The target is the arginine repressor from Lactobacillaceae.

Target sequence: MENDKRRKLIQLLINKKKISTQQELIEQLKENGVEVTQATISRDIRSLNIVKKRDDKGLIYYAQAQVSKENMIWKFYETVEQYVYNVQRIEYINVIHTVPNFANVLTALLDSLEIPEVTGSVAGYDTIMIISSSIDDAMVVEKLFEDHIDASLK

Starting binder: SSEEEKQVKKKVLALKAMLEALPVLKKKVEEYGLKEIKDKDFEKVKKAIEKALETPPPSEEWAEAVEEAVNAFAKLAFDIYEKIEKKNQ

Co-folded model of the target and the binder:
């Protein structure tokens, strides 16, 4: 609970201004009512995947590592492998059966990929409905899931 | 917000597509002679989808209706195709 509040504040601060050192980040946290050790900040930076970037003028500052589209695609495939039981296409609809409570995670990943073949989606408890504009587009989406479903989870 | 509005549109499109898919599923039931699946099973799902489409978004009531419609449709669809697979064995 306190760790979650602290880590969210770190992300807010580095997004609002360019912070160049751990000492500066500690001071900003203290101004916001959160006192931490340097050891704690070092762990948080690693855990949150915060990296140093350089701007056009040479200033080095902390930023959240940008998740590349390639990394999001690999995360999506990994998530399908771990948490998707089945896909069933009905014309231009794909019905996805997931481990309970993971439909929202997978839907968020799907949305972030902005797949052209996906026109709409909605999550239930353990189900995702994915809508395409054509049967051909839905077959592309079907294959995207089928190629990465772990048959041993059925 | 613009992102919230976009998500609502996606969910409405999915609900409408599910409604349009019910006749397709019913044809599959008839084609494979699946006597265990009755017209009342389709009417139950249709009513859940229509309730979600008639509930004003966004709201907690709408979110619950959408979730119920998705769950009901998916359960029917998987049940139909599982039975088709058993007949093909």
């Amino acid at each position: 609970m306190e760790n979650d509040k602290r880590r969210k504040l770190i992300q807010l601060l580095i997004n609002k201004k360019k912070i160049s050192t751990q000492q500066e980040l500690i001071e900003q946290l203290k101004e916001n009512g959160v006192e931490v050790t340097q050891a704690t900040i070092s762990r948080d930076i690693r855990s949150l995947n915060i990296v140093k970037k350089r701007d056009d003028k040479g200033l080095i500052y902390y930023a959240q590592a940008q998740v590349s589209k390639e990394n999001m695609i690999w995360k999506f495939y990994e998530t399908v492998e771990q948490y998707v039981y089945n896909v069933q296409r009905i014309e231009y609809i794909n019905v996805i059966h997931t481990v309970p409570n993971f439909a929202n995670v997978l839907t968020a990943l799907l949305d972030s990929l902005e797949i052209p073949e996906v026109t709409g989606s909605v999550a239930g408890y353990d189900t995702i409905m994915i809508i395409s504009s054509s049967i051909d587009d839905a077959m592309v989406v079907e294959k995207l899931f089928e190629d990465h479903i772990d048959a041993s989870l059925k | 917000s613009s992102e919230e509005e976009k998500q609502v549109k996606k969910k409405v499109l999915a609900l409408k597509a599910m409604l349009e898919a019910l006749p397709v599923l019913k044809k599959k039931v008839e084609e494979y002679g699946l006597k265990e699946i009755k017209d009342k099973d389709f009417e139950k799902v249709k009513k859940a989808i229509e309730k979600a489409l008639e509930t004003p978004p966004p709201s907690e009531e709408w979110a619950e209706a959408v979730e119920e419609a998705v769950n009901a449709f998916a359960k029917l669809a998987f049940d139909i195709y599982e039975k088709i697979e058993k007949k093909n064995q």

All structures and binding outcomes here were predicted computationally, not measured.

The first candidate, N71D + F73L, had much higher predicted affinity than the starting binder. Both swaps sat in binder helix 3. D71 kept the asparagine's hydrogen bond to the backbone of target Y125, added one to T127 and packed against G124 and Y125, which may have outweighed having the like-charged D126 nearby. L73 still touched target M129 but no longer reached I90. Neither swap could be credited alone, and the pair became the reference, the best design so far.

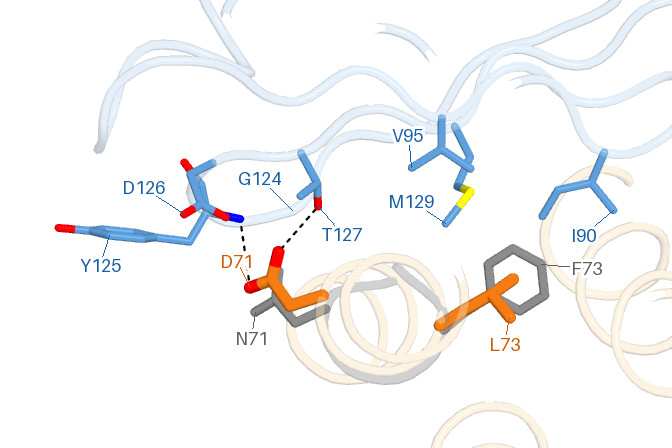
N71D + F73L near target I90, Y125, D126, T127 and M129, with old side chains gray, new ones orange and target residues blue. The close-ups each come from a single predicted structure, whose polar contacts are dashed; a bond that most other predictions lack is treated as absent in the text.

D71T + L73V + F78T was predicted to be strongly deleterious. In the reference, these residues met the target's G124 to D126 loop, M129 and H97, respectively. No reliable complex emerged, so the new contacts were unknown. All three replacements were short and beta-branched, a shape that reaches less far and tends to suit helices poorly.

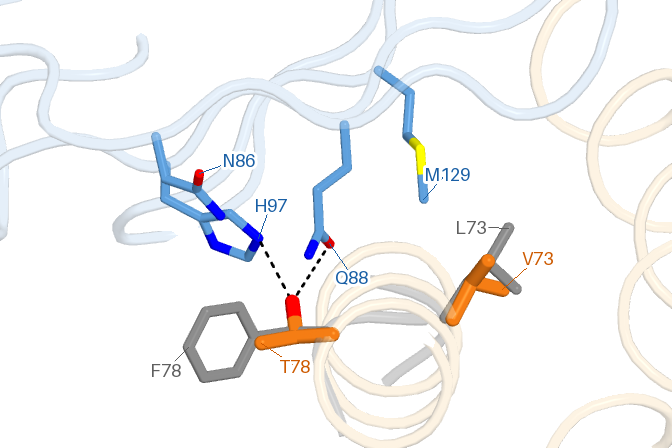
F78T + L73V beside target N86, Q88, H97 and M129.

With A74I alone, predicted affinity was far lower. The alanine's methyl group had rested against target T127, and the isoleucine version could not be placed with confidence. Helix 3 probably lay too close to the target's strands here to admit a bulky, branched side chain.

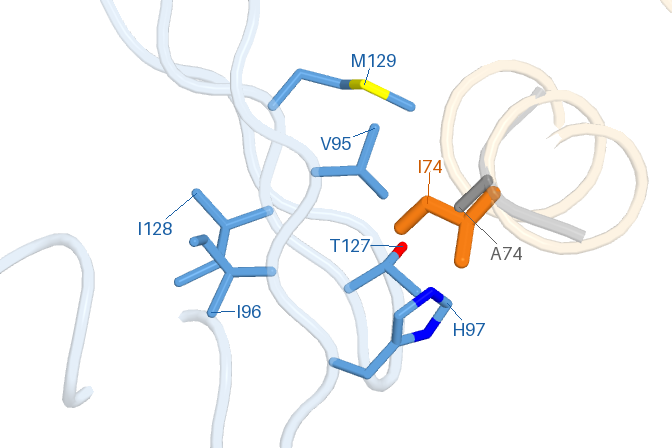
A74I laid onto the reference pose, near target V95, H97, T127 and M129.

A14V, in helix 1, was predicted to be beneficial. Valine kept the alanine's contacts with target V122 and I131 and extended to G120 and S121, while binder L13 and A17 picked up target I131 and I93, respectively. The extra methyl groups likely filled spare room over a largely nonpolar patch. This candidate became the reference.

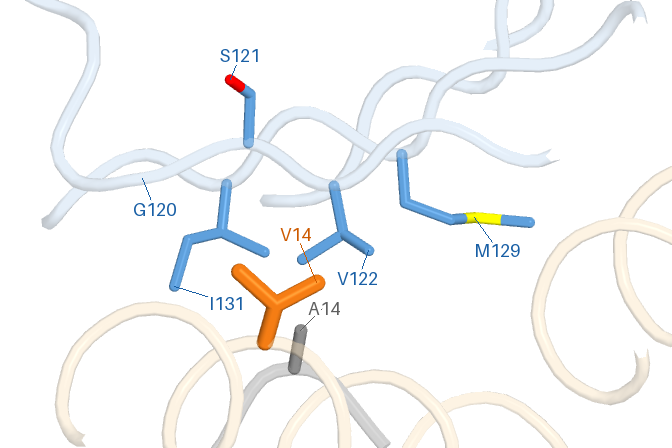
A14V against target G120, S121, V122, M129 and I131.

Predicted affinity was much lower for V70F + Y81Q. Binder V70 had nestled among target V122, A123, G124, T127 and M129, while Y81 lay on target Q88. A phenyl ring may have overfilled the valine's niche, but without a trustworthy pose the two swaps' effects remained unclear.

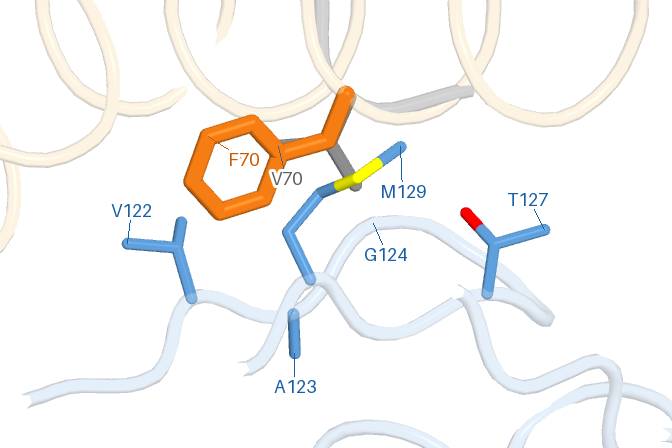
V70F laid onto the reference pose, among target V122, A123, G124, T127 and M129.

L13V + Y81Q was predicted to be strongly deleterious. The shorter V13 only grazed target I131, where leucine had packed. Q81 stayed on target Q88 and added a hydrogen bond to N86. That bond perhaps could not repay the nonpolar surface given up at the two positions.

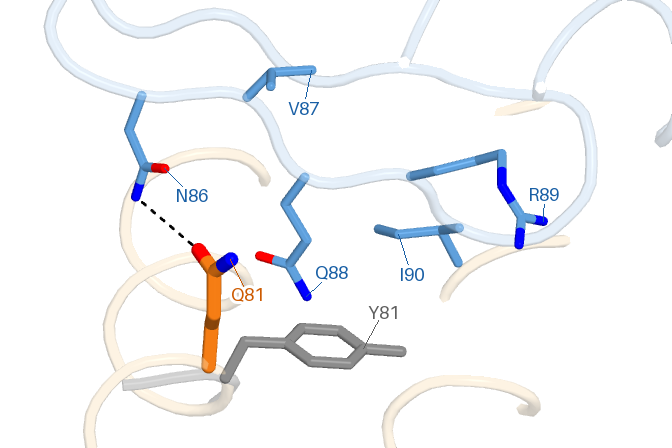
Y81Q alongside target N86, Q88 and I90.

The candidate L13D + V70I + A74S had far lower predicted affinity. D13 put a charge near the hydrophobic target I131 and hardly reached it, I70 lost the valine's contact with target A123, and S74 gained hydrogen bonds to target H97 and T127. Binder E67 and D71 also lost some contacts with the target loop, suggesting that larger residues at 70 and 74 nudged helix 3 away.

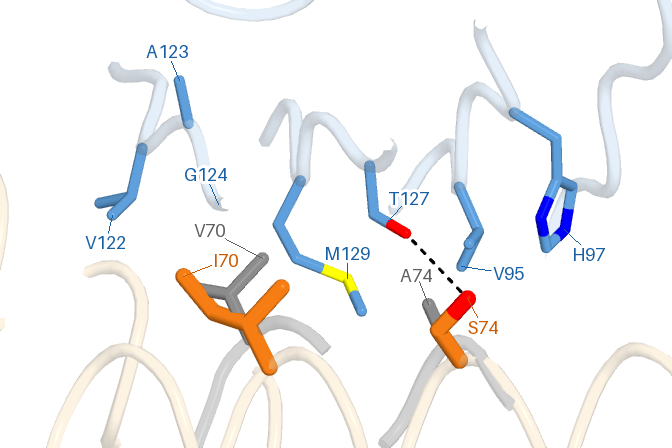
V70I + A74S near target H97, V122, A123, T127 and M129.

L73F, restoring the starting residue, was predicted to be deleterious. Leucine had touched only target M129, whereas phenylalanine also reached I90 and V95. Binder V14 gained target M129, and V70 lost target A123. The contacts did not readily explain the decline, though the ring may have disturbed the seating of its neighbors. The reference kept L73.

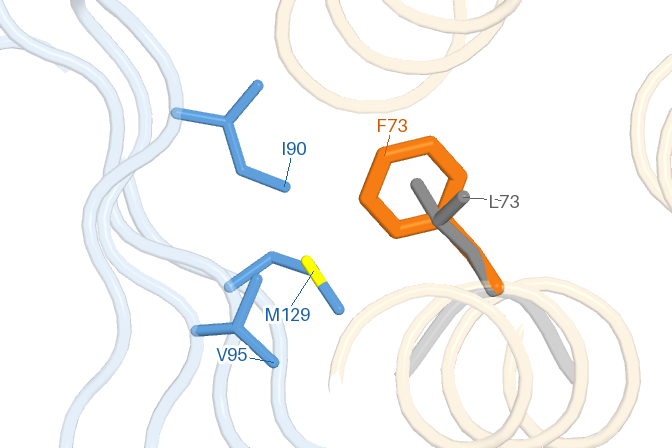
L73F facing target I90, V95 and M129.

For L13R + V14W + A77L, predicted affinity was much lower. Binder L13 and V14 had shared target I131, and A77 had just brushed target I90 and V95. No dependable binding mode was found. Tryptophan in a space that suited valine was a plausible cause, but the new charge at 13 or bulk at 77 could also have contributed.

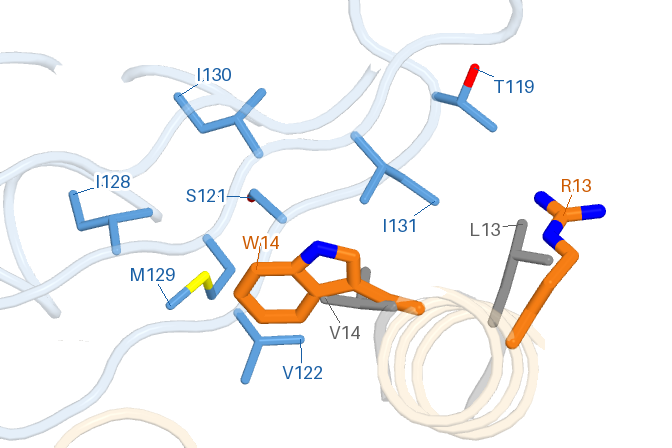
V14W + L13R laid onto the reference pose, near target T119, S121, V122, M129 and I131.

E67Q + L73F was predicted to be strongly deleterious. F73 made the same contacts as it had when swapped in alone. Q67, in helix 3, still touched target G124 but lost the glutamate's packing on Y125 and its hydrogen bond to that backbone. A looser hold on the loop probably added to the cost of F73.

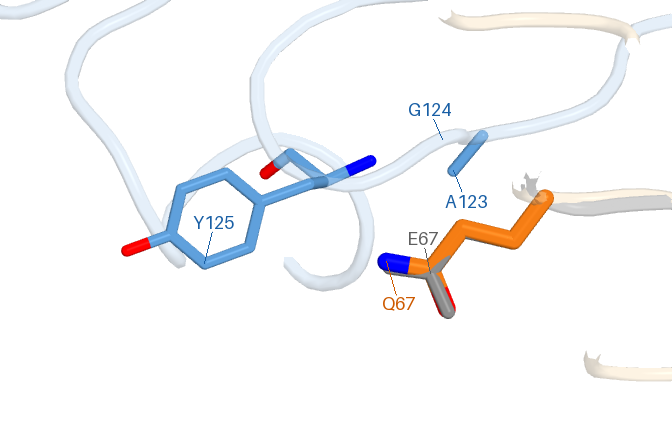
E67Q next to target A123, G124 and Y125.

E67F + Y81F gave lower predicted affinity. F67 packed against target G124 and Y125 but could not form the glutamate's hydrogen bond, and binder D71 lost its contacts with both residues. F81 kept target Q88 and added I90. The disrupted loop contacts looked the likelier cause, although neither swap was tested alone.

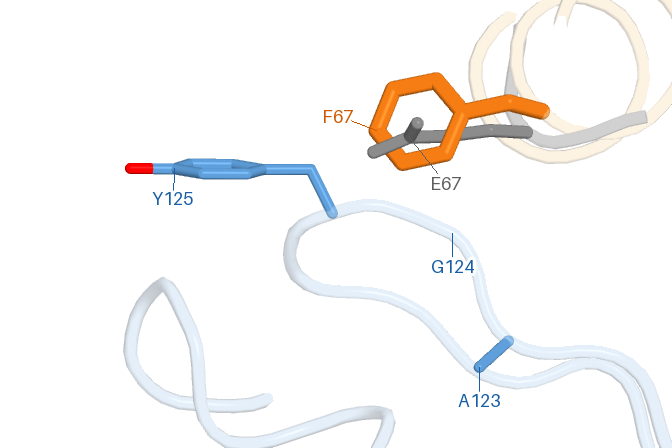
E67F next to target A123, G124 and Y125.

E67A + L73F + A74G was predicted to be beneficial. A67 gave up a hydrogen bond but stayed against target G124 and Y125, F73 spanned target I90, V95 and M129, and G74 only skimmed target V95 and T127. Binder D71 gained hydrogen bonds to the backbone of target D126 and T127, and F78 gained target V87. Since L73F alone had been deleterious, trimming 67, 74 or both apparently mattered, perhaps by letting the helix settle closer. All three swaps entered the reference.

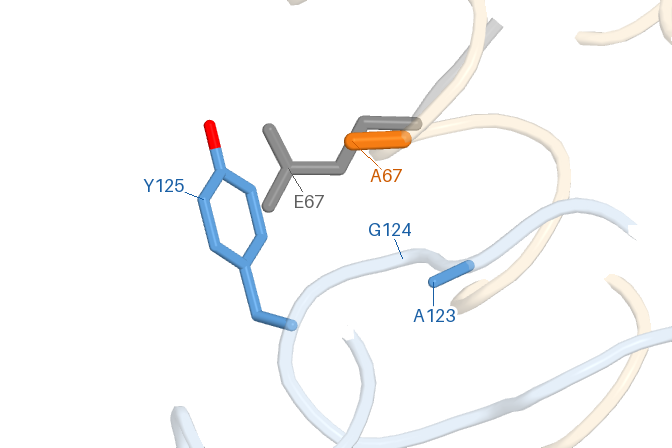
E67A next to target A123, G124 and Y125.

Predicted affinity was lower with D71E + F73N. E71 kept the aspartate's hydrogen bonds to the target backbone and added one to T127, while N73 retained target M129 but lost I90 and V95. Binder F78 shifted from target V87, V95 and I96 toward Y85. A small polar residue over a hydrophobic patch seemed the more likely problem.

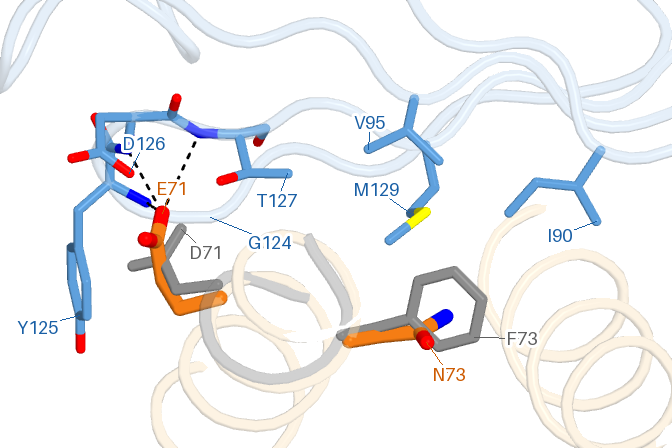
D71E + F73N near target I90, V95, Y125, D126, T127 and M129.

E20M, in helix 1, was predicted to be neutral. Glutamate had hydrogen bonded to target Y92, and methionine found no lasting partner. The bond presumably contributed little, as is common where water competes for polar groups. The reference kept E20.

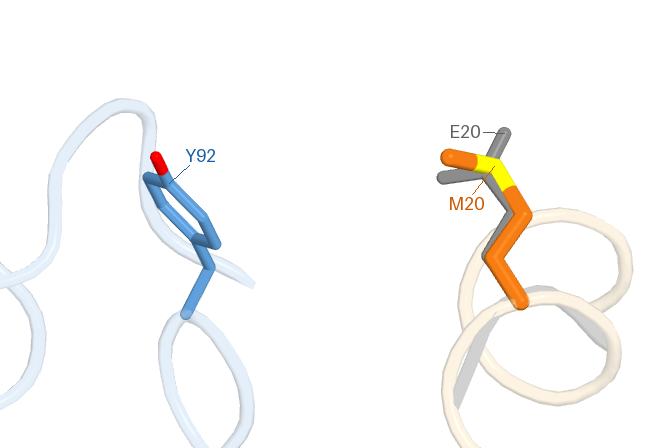
E20M beside target Y92.

V24K + D71F + F78V had far lower predicted affinity. Binder V24 had packed against target I90 and E91, D71 had bonded to the loop backbone, and F78 had covered target N86 to Q88 and V95 to H97. The complex was too uncertain to interpret, but adding a charge, removing a hydrogen bond acceptor and losing a broad ring could each have hurt.

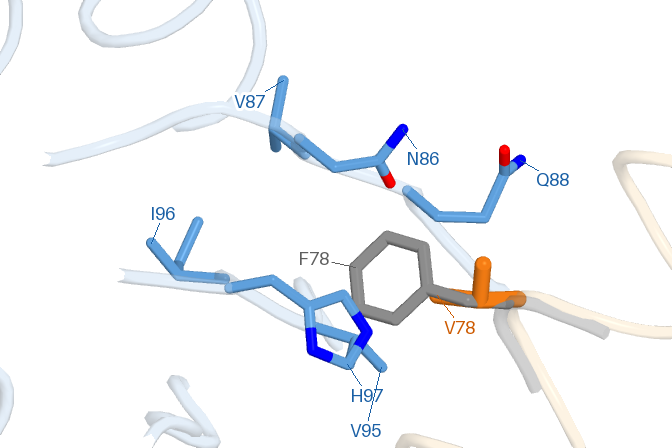
F78V over target N86, V87, Q88, V95, I96 and H97.

L13F + D71N + F73Q was predicted to be strongly deleterious. F13 still packed against target I131. N71 removed the like-charge pairing with target D126 but lost G124 and the backbone bond to T127. Q73 lost target I90 and V95, and binder F78 shifted as it had with N73, again suggesting that a polar residue fitted poorly at 73.

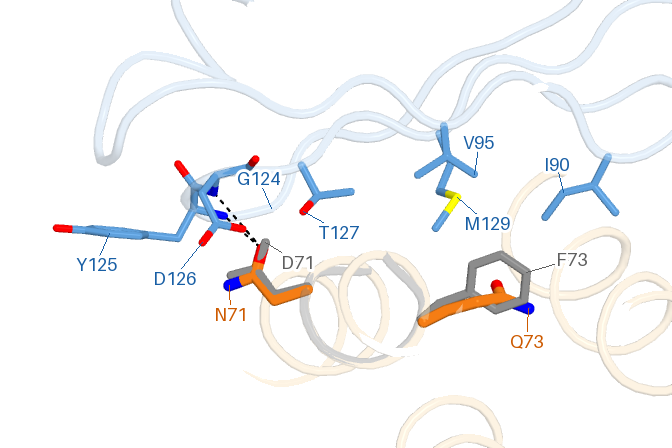
D71N + F73Q near target I90, V95, Y125, D126, T127 and M129.

The best design overall carried A14V + E67A + N71D + A74G, with position 73 back at phenylalanine, and its predicted affinity was much higher than the starting binder's.

Final binder: SSEEEKQVKKKVLVLKAMLEALPVLKKKVEEYGLKEIKDKDFEKVKKAIEKALETPPPSEEWAEAVAEAVDAFGKLAFDIYEKIEKKNQ

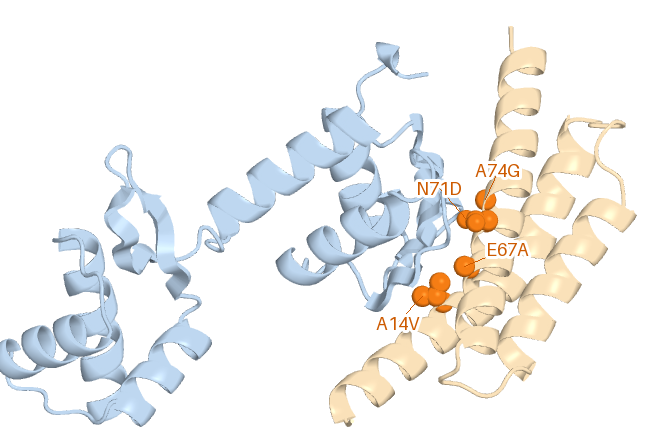
The final complex, with the target pale blue, the binder pale orange and side chains that differ from the start as orange spheres.

The predictions favored two helices lying close against the target's nonpolar strands, with a polar anchor at its G124 to D126 loop. On binder helix 1, that meant leucine at 13 and valine at 14 against target I131, supported by M18 on target M129 and by V24 and L25 on target I90. The hydrogen bond from binder E20 appeared dispensable.

On helix 3, they favored a compact valine at 70, aspartate at 71 to accept backbone hydrogen bonds, a tiny residue at 74, and aromatic rings at 78 and 81 near target Q88. Position 73 did best when hydrophobic: leucine alongside E67 and A74, or phenylalanine alongside A67 and G74.

The clearest thing to avoid was bulk at 74. Large rings at 14 or 70, short or charged residues at 13, polar residues at 73, small ones at 78, and glutamine or phenylalanine at 67 were also disfavored, though only ever as parts of combined swaps.